# Shaping a nanobody against UPF0102 protein A3A24_02430

A methionine sits on a helix near the N-terminus of the target, offering a flexible, nonpolar side chain between an asparagine and a glutamate. The target is UPF0102 protein A3A24_02430 from Candidatus Buchananbacteria, and the site takes in this helix and a loop rich in leucine and proline from near the other end of the chain.

The target sequence is: MINKNTGRLGENMAAEYLRTNGYHILRRNYHVRGGEIDIIAKQNQTLVFIEVKTRRQNAGGYPEEAVTPKKLKRMDLAIQNYLMQKRQPPKEMRIDVISIELDKLPLPRIHHLKNITLEQTCSF

The starting nanobody is: QVQLQESGGGLVQAGGSLRLSCAASGSISGINAMGWYRQAPGKQREFVAISFKEDTDSAGSVKGRFTISRDNAKNTVYLQMNSLEPEDTAVYYCNVSNFRVNYWGQGTQVTVSA

Modelled complex:
């Protein structure tokens, strides 16, 4: 019997959600040394870097609490690497979290948290 | 509007098998996910299995015993239940979703006797 990857299911759901909500997917599963971004997308002129969380029977915390300052710093490393490879910097960018809950009603529950600030994690 | 027709429930002895079906009709072009949930007496409705495009997932308590499958041409989702146990006794509900609205079937009773 072949088991399915819950994380893959969640990322595919997030990608479809984004497409149906007017986003254009640019990259998925972008990895660099010390950092990673699950989805890189564009909404109008805004570059959006997306962390996807897939959870089952999770009663703890809110989606934004599942993304620690350390995780945001890892995302920032990948963002900087991605941007250095572009000829033109974006005018606007943001970090979003998409949380997908497979075990709670109504299902699947998609919770899209927009604009998780980098200021709290990049301040030093 | 989406209508769901469930079938395939019944009484079975422990160790047996059942196959549930749920056919969706109506305004189904926006449906992204189809799945199964169950509710045992005195308990909350719980997730059993979900199908989304080519991907599936199931609850840990039924992995290896229950298999979800989907026939997109018939807009039908199936739940093959093998090695049934008395604790699988519940009303099983079909659910379909387009990320904004969930549609539920009326439920079909599955009873597993010792």
């Amino acid at each position: 019997m072949i088991n399915k990857n819950t994380g893959r299911l969640g990322e595919n759901m997030a990608a479809e959600y984004l497409r149906t909500n007017g986003y254009h997917i640019l990259r998925r599963n972008y990895h660099v040394r010390g950092g990673e971004i699950d989805i890189i997308a564009k909404q109008n002129q805004t570059l959006v870097f997306i962390e996807v969380k897939t959870r089952r029977q999770n009663a703890g915390g809110y989606p934004e609490e599942a993304v620690t300052p350390k995780k945001l710093k890892r995302m920032d490393l990948a963002i900087q690497n991605y941007l250095m490879q572009k000829r033109q910097p974006p005018k606007e960018m943001r970090i979003d979290v998409i949380s997908i809950e497979l075990d709670k009603l109504p299902l699947p529950r998609i919770h899209h948290l927009k604009n998780i600030t980098l200021e709290q994690t990049c301040s030093f | 509007q989406v209508q769901l027709q469930e079938s395939g429930g019944g009484l079975v002895q422990a160790g047996g098998s059942l196959r549930l079906s749920c056919a969706a009709s109506g305004s189904i072009s926006g449906i992204n996910a189809m799945g199964w949930y169950r509710q045992a007496p005195g308990k909350q409705r719980e997730f059993v299995a979900i199908s989304f495009k080519e991907d599936t997932d199931s609850a840990g308590s039924v992995k290896g015993r229950f298999t979800i499958s989907r026939d997109n041409a018939k807009n039908t989702v199936y739940l093959q239940m093998n090695s049934l146990e008395p604790e699988d006794t519940a009303v099983y509900y079909c659910n379909v979703s387009n990320f904004r609205v969930n549609y539920w079937g009326q439920g079909t009773q599955v009873t597993v006797s010792a």

All structures and binding effects described here come from computation rather than experiment. Numbering is sequential along each chain and follows no antibody scheme. Each design is built from, and compared with, the best one so far, called the baseline.

In the starting model, binder F52 in CDR2 lies across the target helix at L9, N12, M13 and E16. Binder F99 in CDR3 reaches from target E16 to P108 and I110, while the binder's framework residues Y37, R45 and W104 gather around target L105.

## 1. D55W and N102M

With D55W in CDR2 and N102M in CDR3, predicted binding is reduced. In the baseline, binder D55 forms a salt bridge with target R8, hydrogen bonds to N12 and rests against L9, while binder N102 lies along target P106 and L107. The mutant cannot be placed reliably on the target. Trading a well-paired carboxylate for a bulky indole is a plausible cost, but the two mutations cannot be judged separately. Neither is kept.

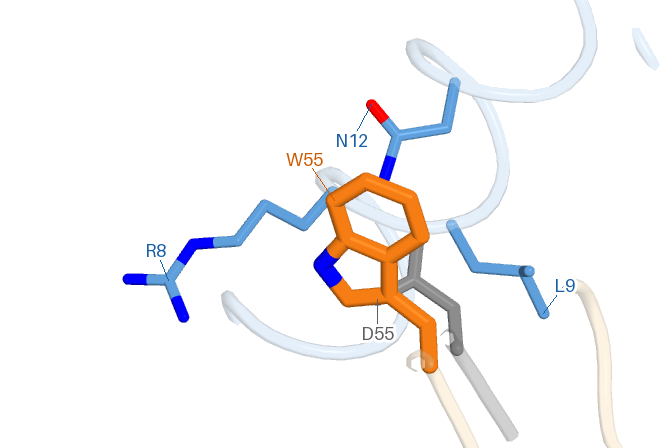
D55W is shown with the old side chain in gray, the new one in orange, and target R8, L9 and N12 in blue. Dashes in these pictures mark polar contacts in a single prediction; the description keeps to bonds found in a majority of the models.

## 2. T56S

T56S leaves predicted binding essentially unchanged. Binder T56, in CDR2, has no consistent partner, and the serine only grazes target N5. The methyl group that distinguishes the two seems to contribute little, and the baseline keeps its threonine.

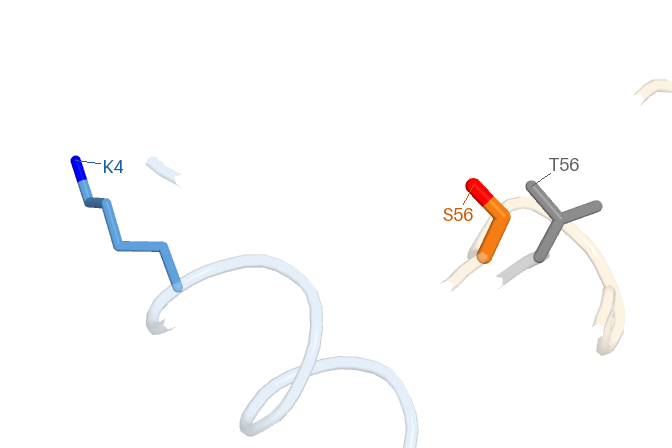
T56S is shown with target K4.

## 3. S97P

S97P is predicted to destabilize the complex. Binder S97, in CDR3, makes glancing contact with target L107 and P108, and with proline the model finds no dependable binding arrangement. Since there is so little contact to lose, the cause may lie in the backbone, where proline removes an amide hydrogen and restricts the loop's shape. Serine stays.

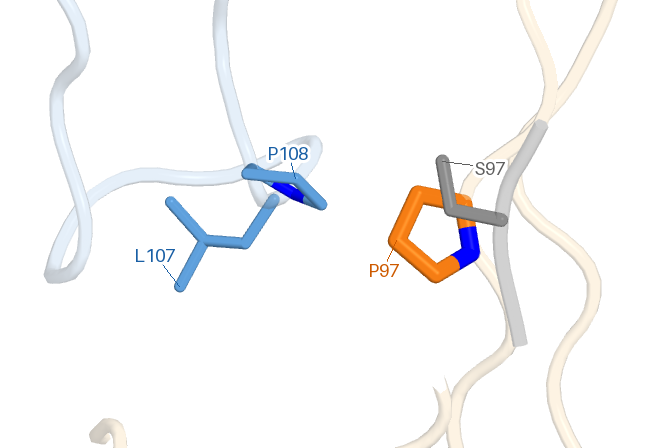
S97P is laid onto the earlier design's pose, beside target L107 and P108.

## 4. N95M

After N95M, the modelled interface deteriorates. Binder N95, at the base of CDR3, just reaches target L107. A longer nonpolar side chain might seem a natural partner for leucine, but the mutant's position on the target is uncertain, and the contacts do not explain the loss. The mutation is dropped.

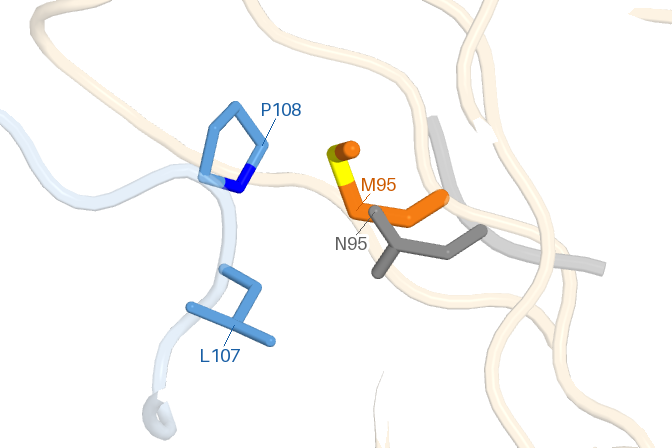
N95M is shown with target L107 and P108.

## 5. F52Y and S97R

Combining F52Y with S97R reduces predicted binding. Binder F52 covers target L9, N12, M13 and E16, whereas binder S97 only skims target L107 and P108. No clear pose emerges for the pair. One mutation adds a hydroxyl to a ring lying against the helix, and the other brings a charge toward a nonpolar loop, so either could be responsible. The starting sequence remains the baseline.

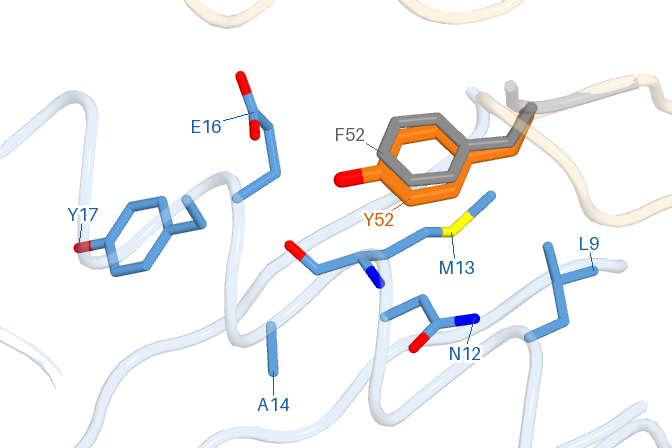
F52Y is laid onto the earlier design's pose, among target L9, N12, M13, A14, E16 and Y17.

## 6. F52H

F52H is predicted to destabilize the complex. With histidine in place of the phenyl ring that spans target L9, N12, M13 and E16, the binder has no well-defined placement. Imidazole is aromatic but smaller and more polar, which probably makes it a poorer cover for the leucine and methionine. Phenylalanine is retained.

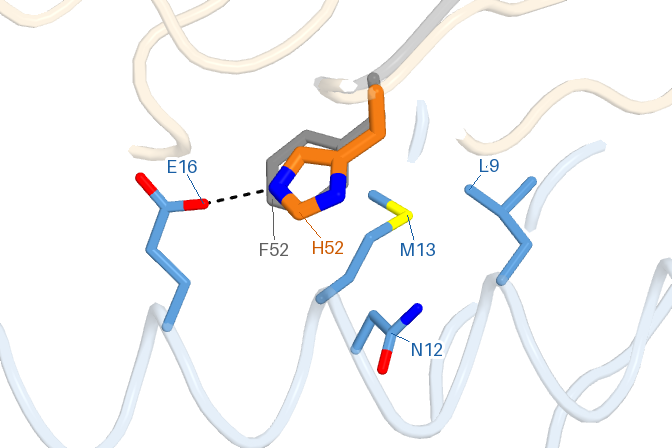
F52H is shown against target L9, N12, M13 and E16.

## 7. S97Y

With S97Y, predicted binding is greatly improved. Where the binder's serine only brushes target L107 and P108, tyrosine reaches I110 on the adjoining strand. A large ring plausibly fills space over this nonpolar surface that serine leaves empty.

The change spreads across the interface. Binder I31 gains contact with target E16, binder I50 meets target M13, and binder F47 moves from target R56 to L102. Meanwhile, binder N102 loses target P106, and binder W104 loses target L105. This looks like a reseating of the nanobody, so the gain may extend well beyond the tyrosine's own contact. S97Y enters the baseline.

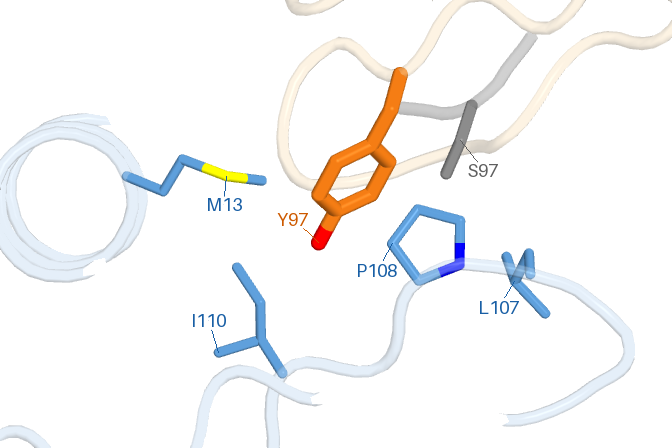
S97Y is shown with target M13, L107, P108 and I110.

## 8. Y97H and F99V

Y97H and F99V together make the modelled interface deteriorate sharply. In the baseline, binder Y97 rests on target I110, and binder F99 bridges that same residue and the helix at M13, E16, Y17 and T20. The double mutant cannot be positioned with confidence. Both side chains shrink, probably leaving the space between helix and strand underfilled, although the share due to each is unknown. Both original residues stay.

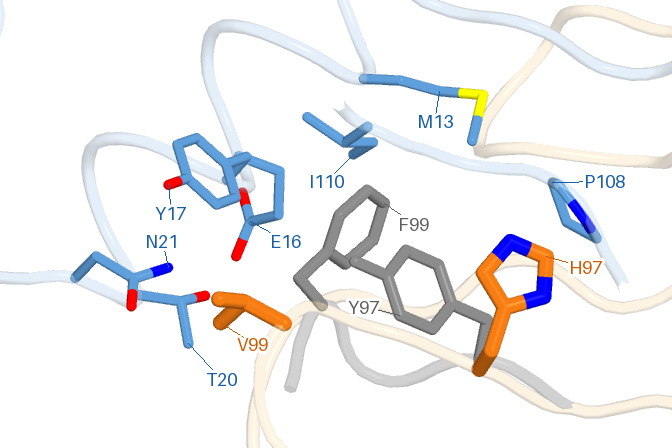
F99V and Y97H are laid onto the earlier design's pose, with target M13, E16, Y17, T20, N21, P108 and I110.

## 9. I31L and F52I

For I31L with F52I, predicted binding is greatly reduced. Binder I31, in CDR1, touches target E16, which binder F52 also covers along with L9, N12 and M13. The mutant yields no trustworthy pose. Both replacements are hydrophobic, which suggests that shape matters at one or both positions. A branched isoleucine may be a poor substitute for a flat ring, but this design does not isolate it. The pair is discarded.

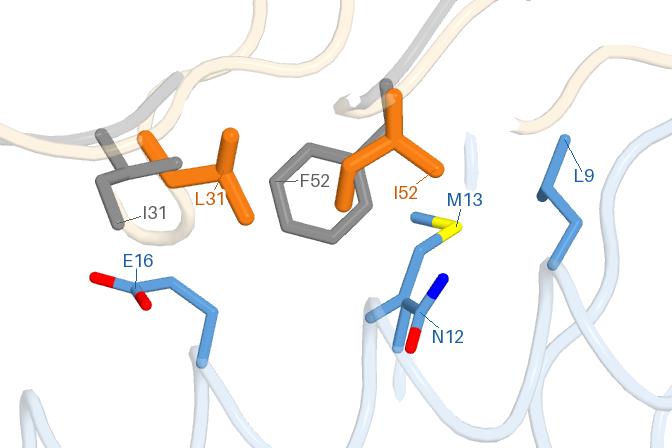
F52I and I31L are shown with target L9, N12, M13 and E16.

## 10. A33W

A33W is predicted to destabilize the complex severely. Binder A33, in CDR1, makes marginal contact with target M13, and the tryptophan variant has no reliable placement. A light contact need not mean there is room to grow: the indole may crowd the helix or the binder's own neighbouring side chains. Alanine remains.

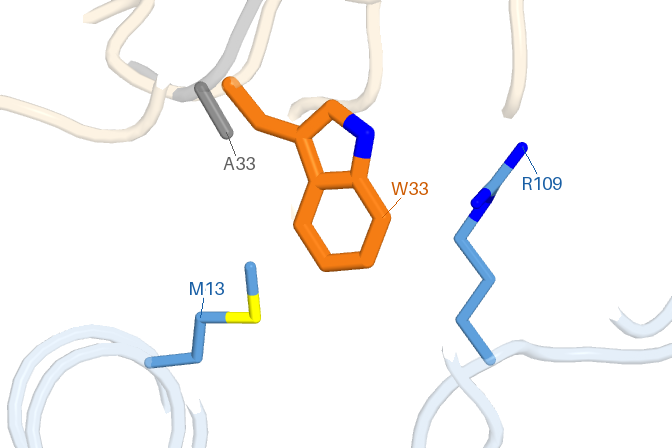
A33W is shown with target M13 and R109.

## 11. F52Y

F52Y, now on its own, strongly reduces predicted binding. The baseline's phenyl ring lies over target L9, N12, M13 and E16, and adding a hydroxyl is enough to leave the pose unresolved. That oxygen may clash or become buried without a partner. This mutation could therefore account for the loss in design 5, though the baseline differs and S97R is untested alone. The binder keeps F52.

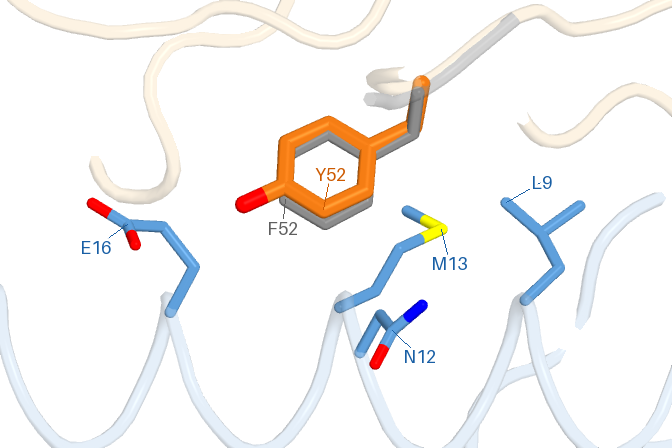
F52Y is shown against target L9, N12, M13 and E16.

## 12. N102K

With N102K, predicted binding is about the same. Binder N102 has only a faint contact with target L107 and P108 in this baseline. Lysine lies more fully against both, and binder R45 also picks up target L107. The added contact brings no clear benefit, perhaps because ordering a flexible side chain has its own cost. The baseline does not change.

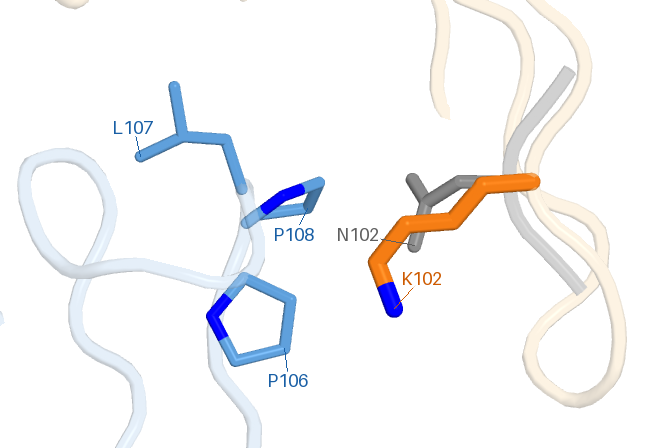
N102K is shown beside target P106, L107 and P108.

## 13. N102D

N102D has no appreciable effect on predicted binding. In place of asparagine's light touch on target L107 and P108, the aspartate sits against L107 and forms a salt bridge with R109. Binder Y37 and N95 also gain hydrogen bonds to target R109, while Y37 loses its contact with target L107. The polar gains may be offset by that loss and by the cost of stripping water from charged groups. The mutation is not carried forward.

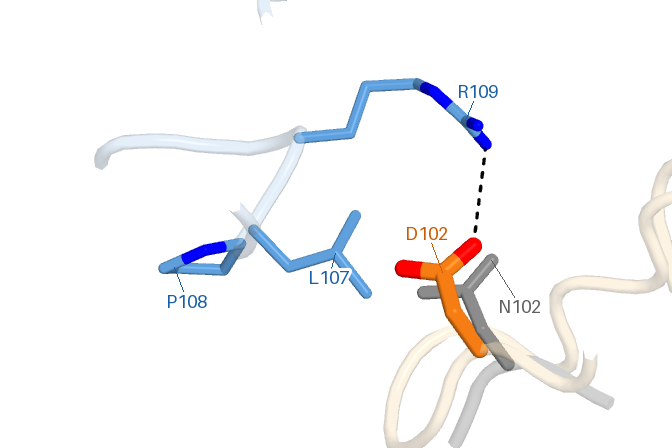
N102D is shown beside target L107, P108 and R109.

## 14. K53N

The modelled interface with K53N deteriorates. Binder K53, in CDR2, lies near the like charge of target R19, and the asparagine has no lasting contact at all. Removing a repulsion would be expected to help, so these contacts do not explain the result. The lysine does pair with target E16 in the starting model, but that salt bridge is not seen in the current baseline. Lysine is kept.

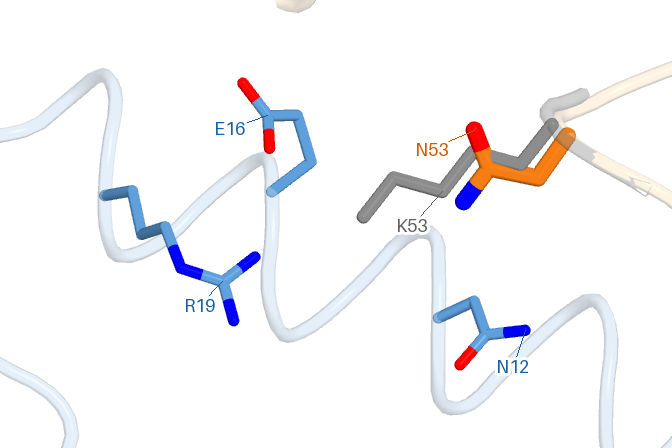
K53N is shown with target N12, E16 and R19.

## 15. T56Y and N102K

T56Y and N102K together improve predicted binding. Binder T56 only grazes target N5, whereas the tyrosine lies along I2, N3 and K4 and makes main-chain hydrogen bonds with the backbone of N3 and N5. Binder K102 firms up asparagine's slight contact with target L107 and P108 and hydrogen bonds to the P108 backbone. Elsewhere, binder K53 gains contact with target N12, and binder D57 with target L102.

Because N102K alone is neutral on this same baseline, the gain probably depends on T56Y, although the two may cooperate. The ring may help hold the target's N-terminal segment where the backbones can pair. Both mutations join the baseline.

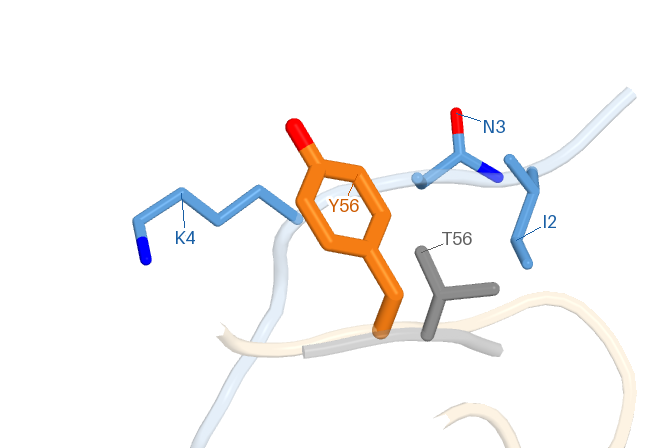
T56Y is shown with target I2, N3 and K4.

## 16. N95L

N95L is predicted to stabilize the complex. Binder N95 only skims target L107 and P108, while leucine settles against P108, giving the proline ring a nonpolar partner. Binder K102 adds hydrogen bonds to the backbone of target P106 and L107, and binder F99 gives up its contact with target T20.

Methionine at this position reduces predicted binding in design 4, so hydrophobicity alone is not the explanation. Leucine's compact, branched shape may fit better, or the intervening mutations may have changed the space available. N95L is kept.

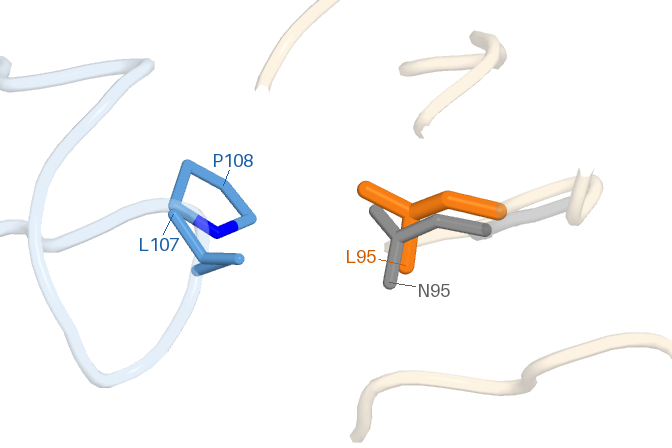
N95L is shown with target L107 and P108.

## The resulting nanobody

The best design overall is design 16, which carries T56Y, N95L, S97Y and N102K. Its predicted binding is greatly improved over the start, and its interface is modelled with confidence.

Its sequence is: QVQLQESGGGLVQAGGSLRLSCAASGSISGINAMGWYRQAPGKQREFVAISFKEDYDSAGSVKGRFTISRDNAKNTVYLQMNSLEPEDTAVYYCLVYNFRVKYWGQGTQVTVSA

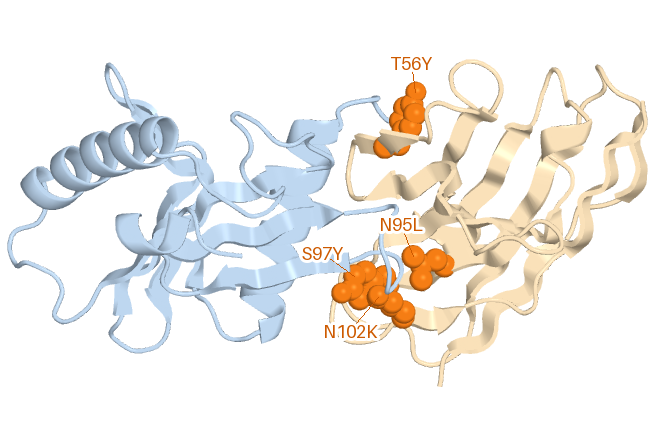
The whole final complex is shown with the target in pale blue, the binder in pale orange and the side chains that differ from the start as orange spheres.

## What this target wants from a binder

The predictions favor flat, nonpolar rings around target M13. Binder F52 covers the helix at N12, M13 and E16, and binder F99 links the helix to target I110. Beside them, a tyrosine at binder position 97 covers target P108 and I110 and gives the largest predicted gain. In the final setting, leucine at binder position 95 adds to the cover on P108, while the framework's Y37, R45, F47 and W104 enclose the target loop around L102 and L107.

Toward the target's N-terminus, the models favor tyrosine at binder position 56, supported by backbone pairing and flanked by acids: binder D55 pairs with target R8, and binder D57 with target K4. Binder position 102 is more permissive, accepting either charge with little predicted change, and its lysine ends up hydrogen bonded to the backbone of the target loop.

The predictions argue against a more polar ring at binder position 52, tryptophan at 33, proline at 97, asparagine at 53 and, at least in the starting sequence, methionine at 95. Replacing binder F52 or F99 with an aliphatic residue, or D55 with tryptophan, also looks unfavorable, though that evidence comes only from paired mutations. Overall, they favor preserving the rings on the helix and extending well-shaped side chains toward target P108, I110 and the N-terminal segment.